The target is a hemerythrin domain-containing protein from Fodinicurvata.

Target sequence: MMGAGWGKGTGSNPAAPGALLLAPVDTRLFERPLDHLAAENARLLRVCAQLEIIALNAARLAQHSIPILVPYLRWDYSSHLDWMERRFFPLLEAACFVGDAVSGPIAQLVLEHGLDRSMAARLAGLLTEYGQTPSEGLEQRVKLTSESFAETQKRHVAWLEMTVFPLAQERLTEEHMKELTRGLQVHYRR

Starting minibinder: MSFKSLKSFFKRLYIIIMDFIDDVKELKKKYKKGSIDYKEFKKELKKLIKNFKKIFKLLLLFYFL

Predicted starting complex, target first:
């Protein structure tokens, strides 16, 4: 159980590999939407760190990680992107001034999200196939795709944390935050 | 954004092309084994080509728009 203390402010947990890596973000964070977004980004970065390890040692570590990584890459990753694109980014753009210059970079990120969704789906399939029938060819494909995906996500999260979060904290009102909370509840209800 | 480079473009392009080639090879194996007939092979190949075109268009839009 990833109960008390998990999420905001919690660093890496030395518990069993994989079990804590992809633990769902605590739904109590819906009441603090920017903290929820930061927690989802941290979850993605932990996935990226695991993918980088797999890229270096795919044969040994893929077996332990596949049951956890594949569902994230197939479902949770897209869900995370969807919420940002459908709820968070439009609200932030509406709250920001033209001088904040946020719309251009958001548009570029959304374009890259389309590529990244495709890459995540491919990577999930490669990992599944490698876990069932390992081969040198599959190992090389897993390595290249894992490296590319992790590199891209790390740049996106860095930009979100360095630029977007400060703007969101400055521009979003209490009413905007309530709307984001409602949006999280609707988006993740199921 | 500074993450748009020619090195990054060609790395992504290489991955997309290799994915397409692997998918076509696997589809050809299914046809040669008789797991699918020619009609299903053509249908699946059209899907692979359509998906490749979609992703390639997104790649071009991201790097050159």
């Amino acid at each position: 159980m990833m109960g008390a203390g998990w999420g905001k402010g919690t660093g890496s947990n030395p518990a069993a590999p994989g079990a804590l890596l992809l633990a769902p973000v605590d739904t109590r964070l819906f009441e603090r939407p920017l903290d929820h977004l930061a927690a989802e980004n941290a979850r993605l970065l932990r996935v990226c760190a695991q993918l980088e390890i797999i890229a270096l040692n795919a044969a040994r570590l893929a077996q332990h990680s596949i049951p956890i990584l594949v569902p994230y890459l197939r479902w949770d990753y897209s869900s995370h992107l969807d919420w940002m694109e459908r709820r968070f980014f439009p609200l932030l753009e509406a709250a920001c001034f033209v001088g904040d210059a946020v719309s251009g970079p958001i548009a570029q990120l959304v374009l890259e999200h389309g590529l990244d969704r495709s890459m995540a789906a491919r990577l999930a399939g490669l990992l599944t196939e490698y876990g069932q029938t390992p081969s040198e060819g599959l190992e090389q494909r897993v390595k290249l795709t894992s490296e590319s995906f992790a590199e891209t996500q790390k740049r996106h999260v860095a930009w979100l944390e360095m630029t977007v979060f400060p703007l969101a904290q400055e521009r979003l009102t209490e009413e905007h935050m309530k709307e984001l909370t409602r949006g999280l509840q609707v988006h993740y209800r199921r | 954004m500074s993450f748009k480079s020619l090195k990054s473009f060609f790395k992504r392009l290489y991955i997309i092309i290799m994915d397409f080639i692997d998918d076509v090879k696997e589809l050809k194996k299914k046809y040669k084994k008789g797991s699918i007939d020619y009609k299903e092979f053509k249908k699946e190949l059209k899907k692979l080509i359509k998906n490749f075109k979609k992703i390639f268009k997104l790649l071009l839009l991201f790097y050159f728009l």

All structures and outcomes here are computed predictions, untested by experiment.

## Mutant 1: D19→R

D19, in the binder's first helix, forms salt bridges with the target's R122 and R141. Introduced into this binder, D19→R is a major setback for predicted binding. No reliable complex emerges, probably because a positive side chain now faces two arginines. The starting design remains the current lead.

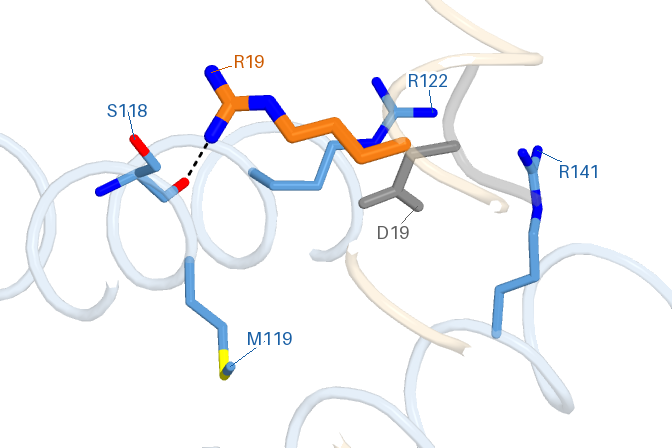
D19→R, with the old side chain gray, the new one orange, and target residues including R122 and R141 blue. Dashes in these pictures mark polar contacts in a single prediction; the text counts only contacts that most of the models share.

## Mutant 2: R12→V/I15→T

In the first helix, R12 pairs with the target's E112 and D116, while I15 rests against target L144. Swapped into the current lead, R12→V/I15→T severely impairs modelled binding and is dropped. The binder's placement becomes uncertain. Valine cannot form salt bridges and threonine is less hydrophobic than isoleucine, so either could be responsible.

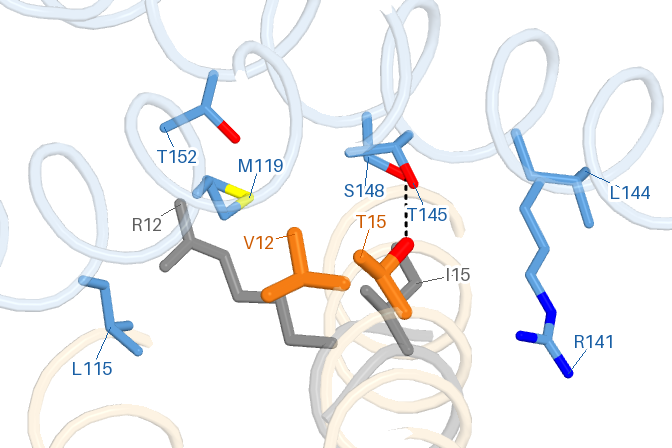
R12→V/I15→T near target L115, M119 and L144.

## Mutant 3: K11→R/M18→I

On the same helix, K11 touches target S148 and pairs with target E151, while M18 lies against target R141. Swap in K11→R/M18→I and the design is predicted to end up a stronger binder, becoming the current lead.

R11 keeps lysine's contacts and also reaches target L144. I18 still meets target R141, although binder M1 leaves target W159. Arginine's broader contact may help, but the two mutations are not tested separately.

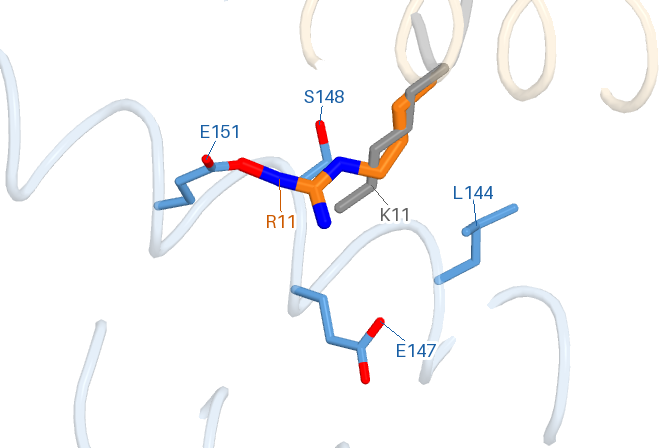
K11→R beside target L144, S148 and E151.

## Mutant 4: Y14→F/I18→V/I55→N/L58→F

Binder Y14 and I18 contact target L144 and R141, respectively. In the second helix, I55 grazes target L115 and S118, and L58 leans on that same leucine. If these mutations are made, binding is expected to be much poorer, so none is kept. No dependable pose is found, perhaps because hydrophobic packing changes on both helices at once.

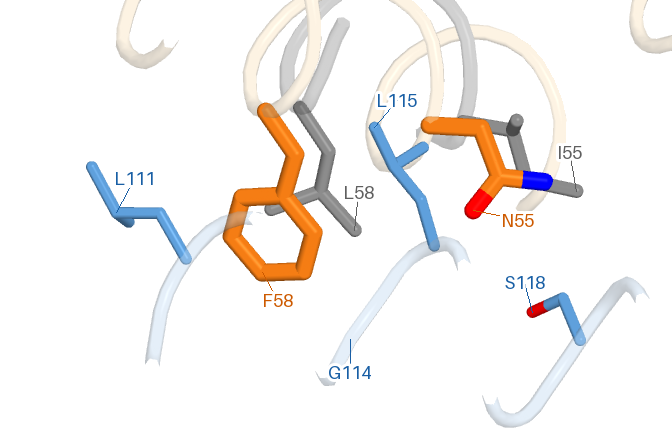
I55→N/L58→F near target G114, L115 and S118.

## Mutant 5: K50→D

K50, in the second helix, has no lasting contact with the target. Modelling K50→D suggests essentially unchanged binding, and the current lead stays. D50 finds no steady partner either, which probably explains why the charge reversal is tolerated. Elsewhere, binder R12 gains a contact with target M119.

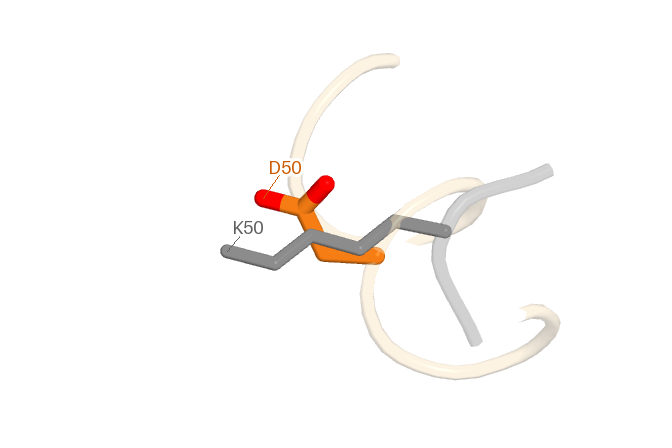
K50→D, with no target residue close enough to draw.

## Mutant 6: L59→Q

L59, also in the second helix, sits against target L115. Introducing L59→Q is a large setback for computed binding, so leucine stays. The mutant has no convincing bound arrangement, suggesting that a polar amide is a poor substitute in this leucine-to-leucine contact.

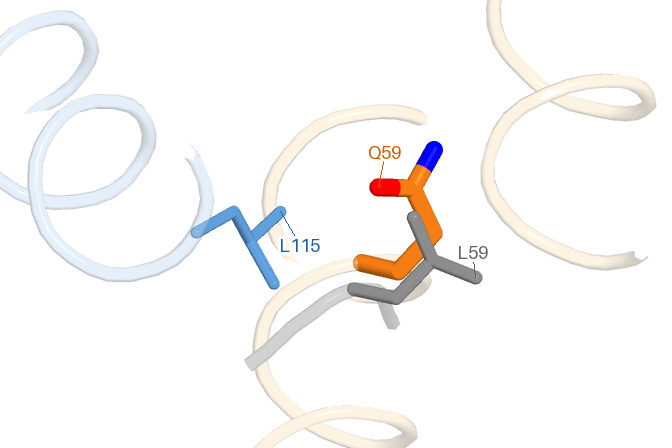
L59→Q beside target L115.

## Mutant 7: R12→S/D23→L/L58→D/F62→Y

In the first helix, R12 pairs with target E112 and D116, and D23 with target R122. In the second, L58 touches target L115, and F62 meets target Q108 and E112. Swapped into the current lead, this set sharply impairs predicted binding and is discarded. The binder cannot be placed reliably. Lost salt bridges and a charge beside the target's leucine are both plausible causes.

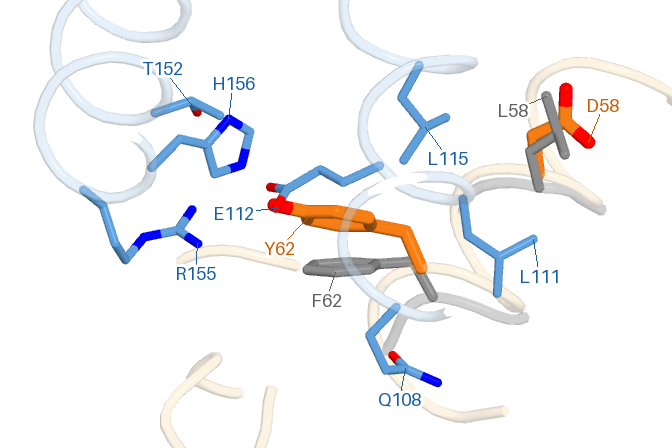
L58→D/F62→Y laid onto the earlier design's pose, near target Q108, L111, E112 and L115.

## Mutant 8: I18→L/D22→L/L58→Y/L61→M

Binder I18 touches target R141, with which D22 forms a salt bridge. On the second helix, L58 contacts target L115 and L61 brushes target L111. Swap in all four mutations and the design ends up a weaker binder in the prediction, leaving the current lead in place.

Y58 lies against target G114 and L115, and M61 against target L111. L18 now only skims target R141, while L22 touches it without a charge to offer. A looser hold on that arginine may outweigh the added packing.

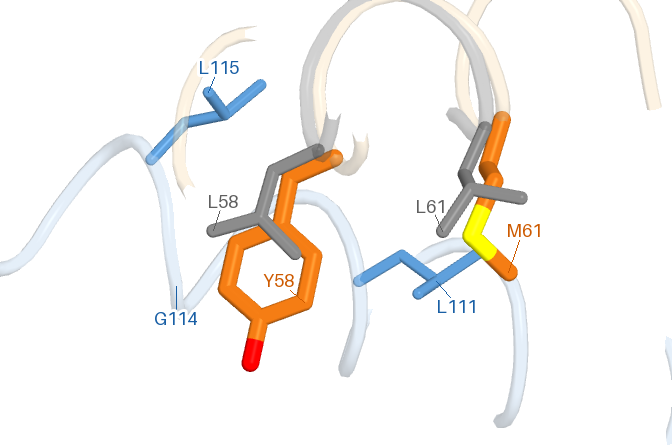
L58→Y/L61→M near target L111, G114 and L115.

## Mutant 9: D19→E

This mutation lengthens the binder's acid that bridges target R122 and R141. If D19→E is made, binding is expected to be far poorer, so aspartate stays. No trustworthy complex forms even though the charge is preserved. The site seems to need its carboxylate at a particular distance from the backbone.

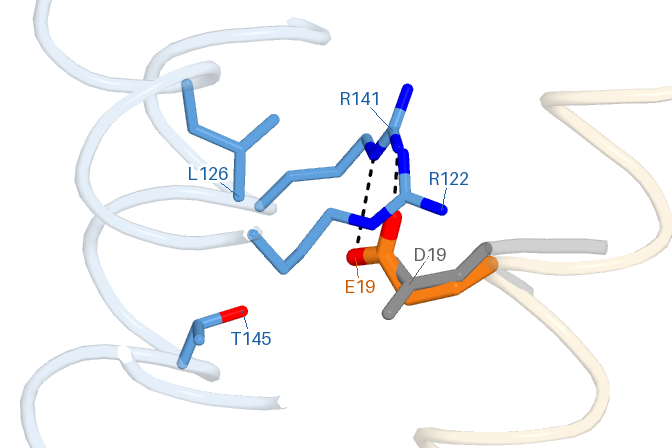
D19→E among target R122, L126, R141 and T145.

## Mutant 10: D19→S

Here a small, neutral side chain replaces the same aspartate facing target R122 and R141. Modelling D19→S suggests much poorer binding, and the mutation is dropped. The pose is again uncertain. Taken together, arginine, glutamate and serine imply that both charge and length matter here.

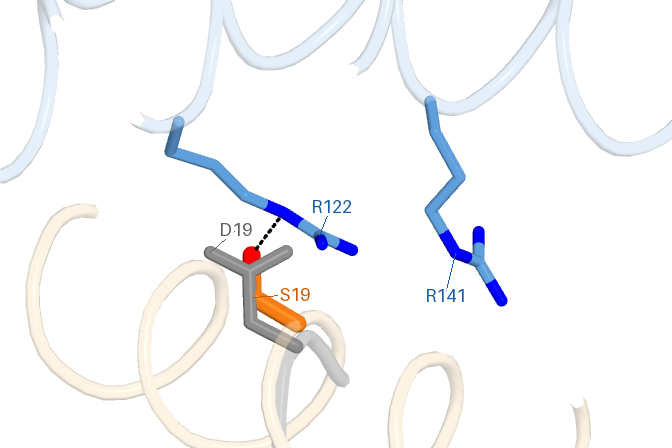
D19→S beside target R122 and R141.

## Mutant 11: D22→E

D22, a helical turn beyond binder D19, forms a salt bridge with target R141. Introduced into this binder, D22→E is a large improvement for predicted binding and gives the new current lead.

E22 packs against target R141 without the salt bridge, and binder R12 gains contact with target M119. The longer side chain may fit better along the arginine, but the contacts do not explain so large a gain. The M119 contact also appears with the neutral K50→D.

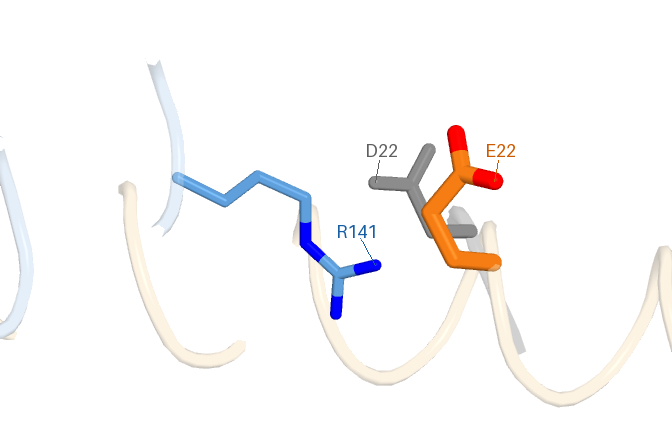
D22→E beside target R141.

## Mutant 12: L27→S/I55→L

L27, in the first helix, makes no persistent target contact, and I55 only brushes target L115 and S118. Swapped into the current lead, L27→S/I55→L does not appreciably alter modelled binding and is not kept. L55 stays just as marginal, and binder F62 loses contact with target L115. Both mutated positions appear peripheral.

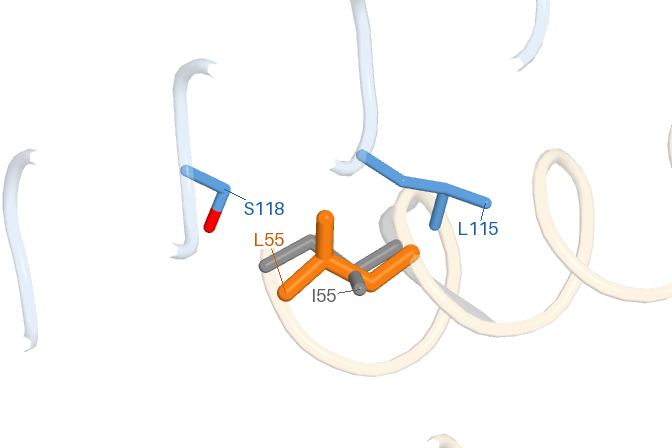
I55→L near target L115 and S118.

## Mutant 13: F9→Y/E26→K/D37→S/L61→V

F9 and E26 in the first helix and D37 in a loop have no steady target partners, while L61 grazes target L111. Swap in these mutations and the design ends up a stronger predicted binder, so all four enter the current lead.

K26 forms a salt bridge with target E129, despite lying near the positive target R141. V61 settles against target L111, while Y9 and S37 remain unengaged. Either new contact could contribute, but neither is isolated.

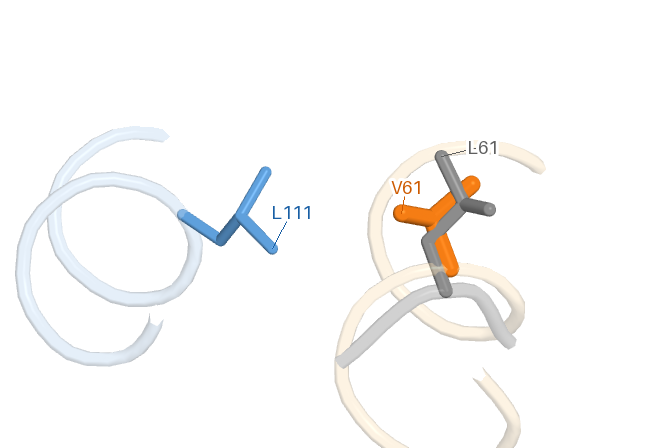
L61→V beside target L111.

## Mutant 14: I15→A/E22→D/I55→T/F62→W

Binder I15 contacts target L144, E22 lies along target R141, and I55 skims target L115 and S118. F62 covers target L111, E112 and L115. If this set is introduced, binding is predicted to be far poorer, and the current lead stands. No clear binding mode remains. Undoing the favorable D22→E probably costs something, though the smaller alanine and bulkier tryptophan may also spoil the fit.

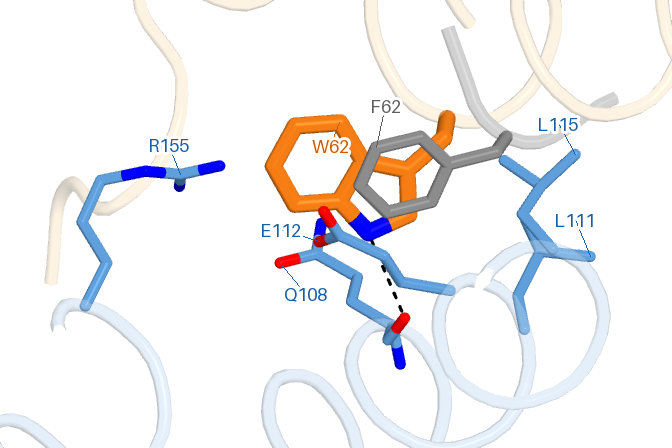
F62→W near target L111, E112 and L115.

## Mutant 15: F3→V/I55→E/L58→R/L59→T

F3, in the binder's opening loop, nestles among target Q108, L109, R155 and W159. Binder L58 and L59 press on target L115, which I55 touches lightly. Modelling these mutations suggests much poorer binding, and they are set aside.

E55 and R58 both hydrogen-bond to target S118, and R58 also bonds to the backbone of target G114. However, V3 and T59 scarcely reach the target, and binder K4 and V61 lose their contacts. The new hydrogen bonds apparently cannot repay the lost packing.

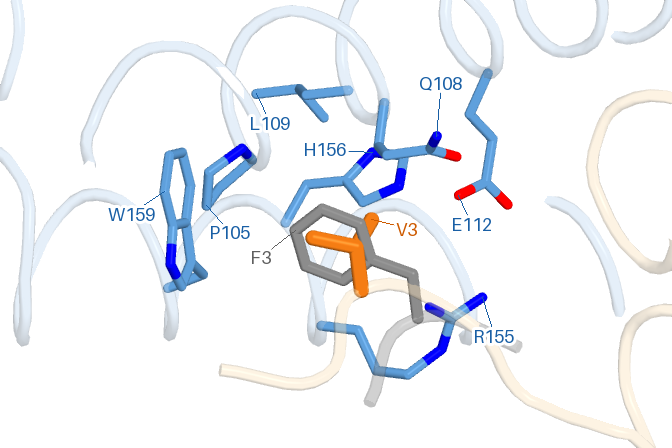
F3→V among target Q108, L109, R155 and W159.

## Mutant 16: K47→A/I55→L

In the second helix, K47 has no stable target contact, and I55 lightly touches target L115 and S118. Introduced into this binder, K47→A/I55→L is neutral for predicted binding and is not carried forward. L55 sits more closely against target S118, but this edge contact seems to add little.

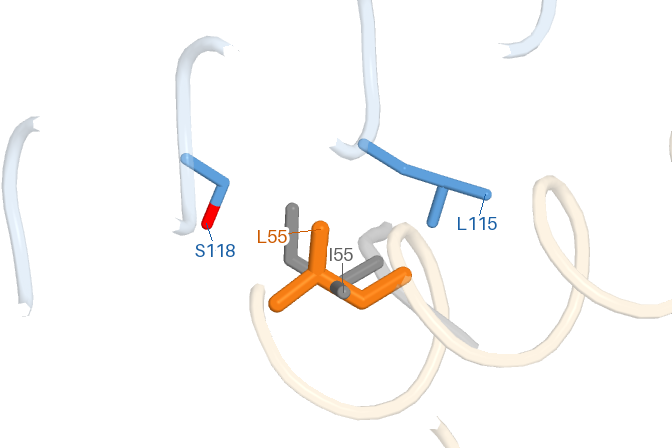
I55→L beside target L115 and S118.

## Mutant 17: L59→W

This mutation enlarges a binder leucine that rests on target L115. Swapped into the current lead, L59→W impairs computed binding and is rejected. W59 hardly touches that target leucine, although binder F3 gains contact with target P105. Alongside L59→Q, this suggests that the position needs a suitable shape as well as hydrophobicity.

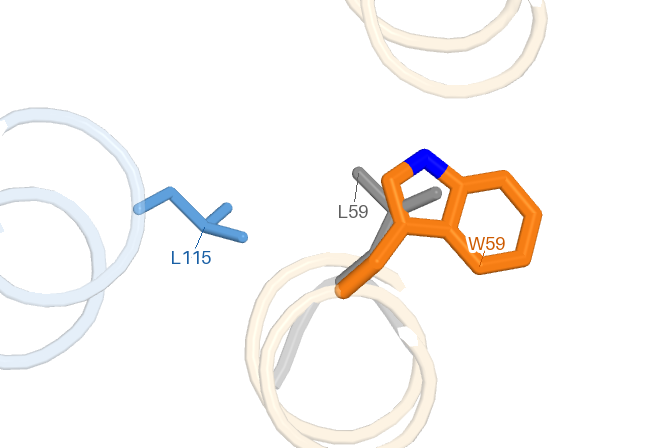
L59→W beside target L115.

## Mutant 18: F3→M/R12→P/I18→E/L59→K

Binder F3 occupies the patch around target W159, and R12 pairs with target E112 and D116. I18 and L59 touch target R141 and L115, respectively. Swap in these mutations and the design ends up a far weaker binder in the model, so the current lead is retained. No credible pose emerges. Proline removes salt bridges and may distort the first helix, while lysine puts charge at a hydrophobic contact, but the effects cannot be separated.

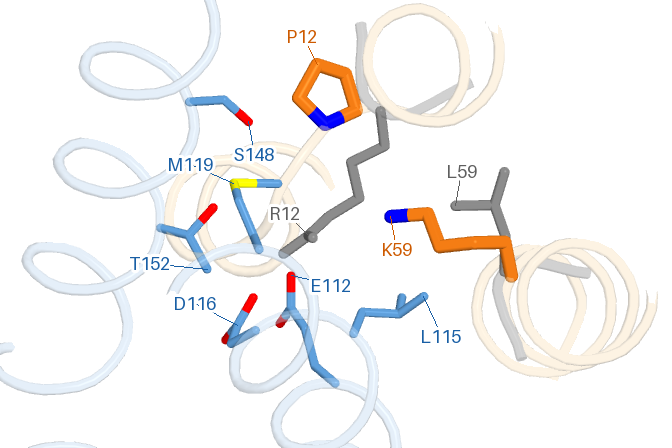
R12→P/L59→K laid onto the earlier design's pose, near target E112, L115 and D116.

## What the target asks of a binder

The best design is mutant 13, predicted to bind far better than the start, with a confidently modelled interface. It carries F9→Y/K11→R/M18→I/D22→E/E26→K/D37→S/L61→V.

Final sequence: MSFKSLKSYFRRLYIIIIDFIEDVKKLKKKYKKGSISYKEFKKELKKLIKNFKKIFKLLLVFYFL

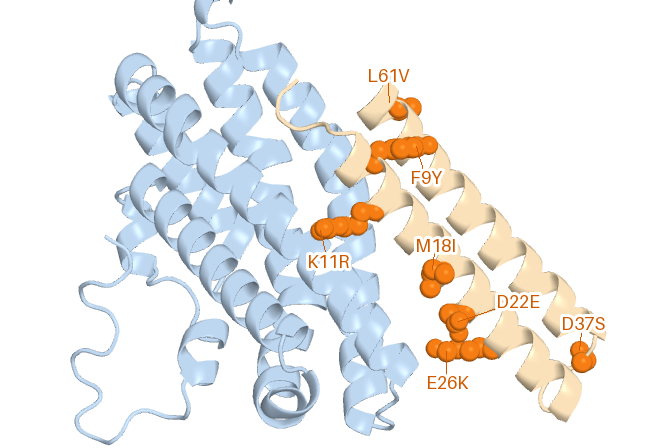
The final complex, with the target pale blue, the binder pale orange, and side chains that differ from the start as orange spheres.

Along the binder's first helix, the predictions favor charges matched to the target's. R11 pairs with target E151, R12 with target E112 and D116, D19 with target R122 and R141, D23 with target R122, and K26 with target E129. Length matters too: single mutations favor aspartate at position 19 but glutamate at 22.

The predictions also favor well-fitted nonpolar contacts. Binder Y14 and I15 cover target L144, and I18 lies against target R141. Binder L58, L59, V61 and F62 gather around target L111 and L115, while F3 supplies an aromatic ring near target W159. Among these, only leucine at 59 is supported by single mutations.

The changes to avoid are those that alter the charge or reach of binder D19, put a polar or oversized side chain at 59, or trade hydrophobic packing for hydrogen bonds at the edge. Binder positions 27, 47 and 50, which lack steady target contacts, appear to leave more freedom.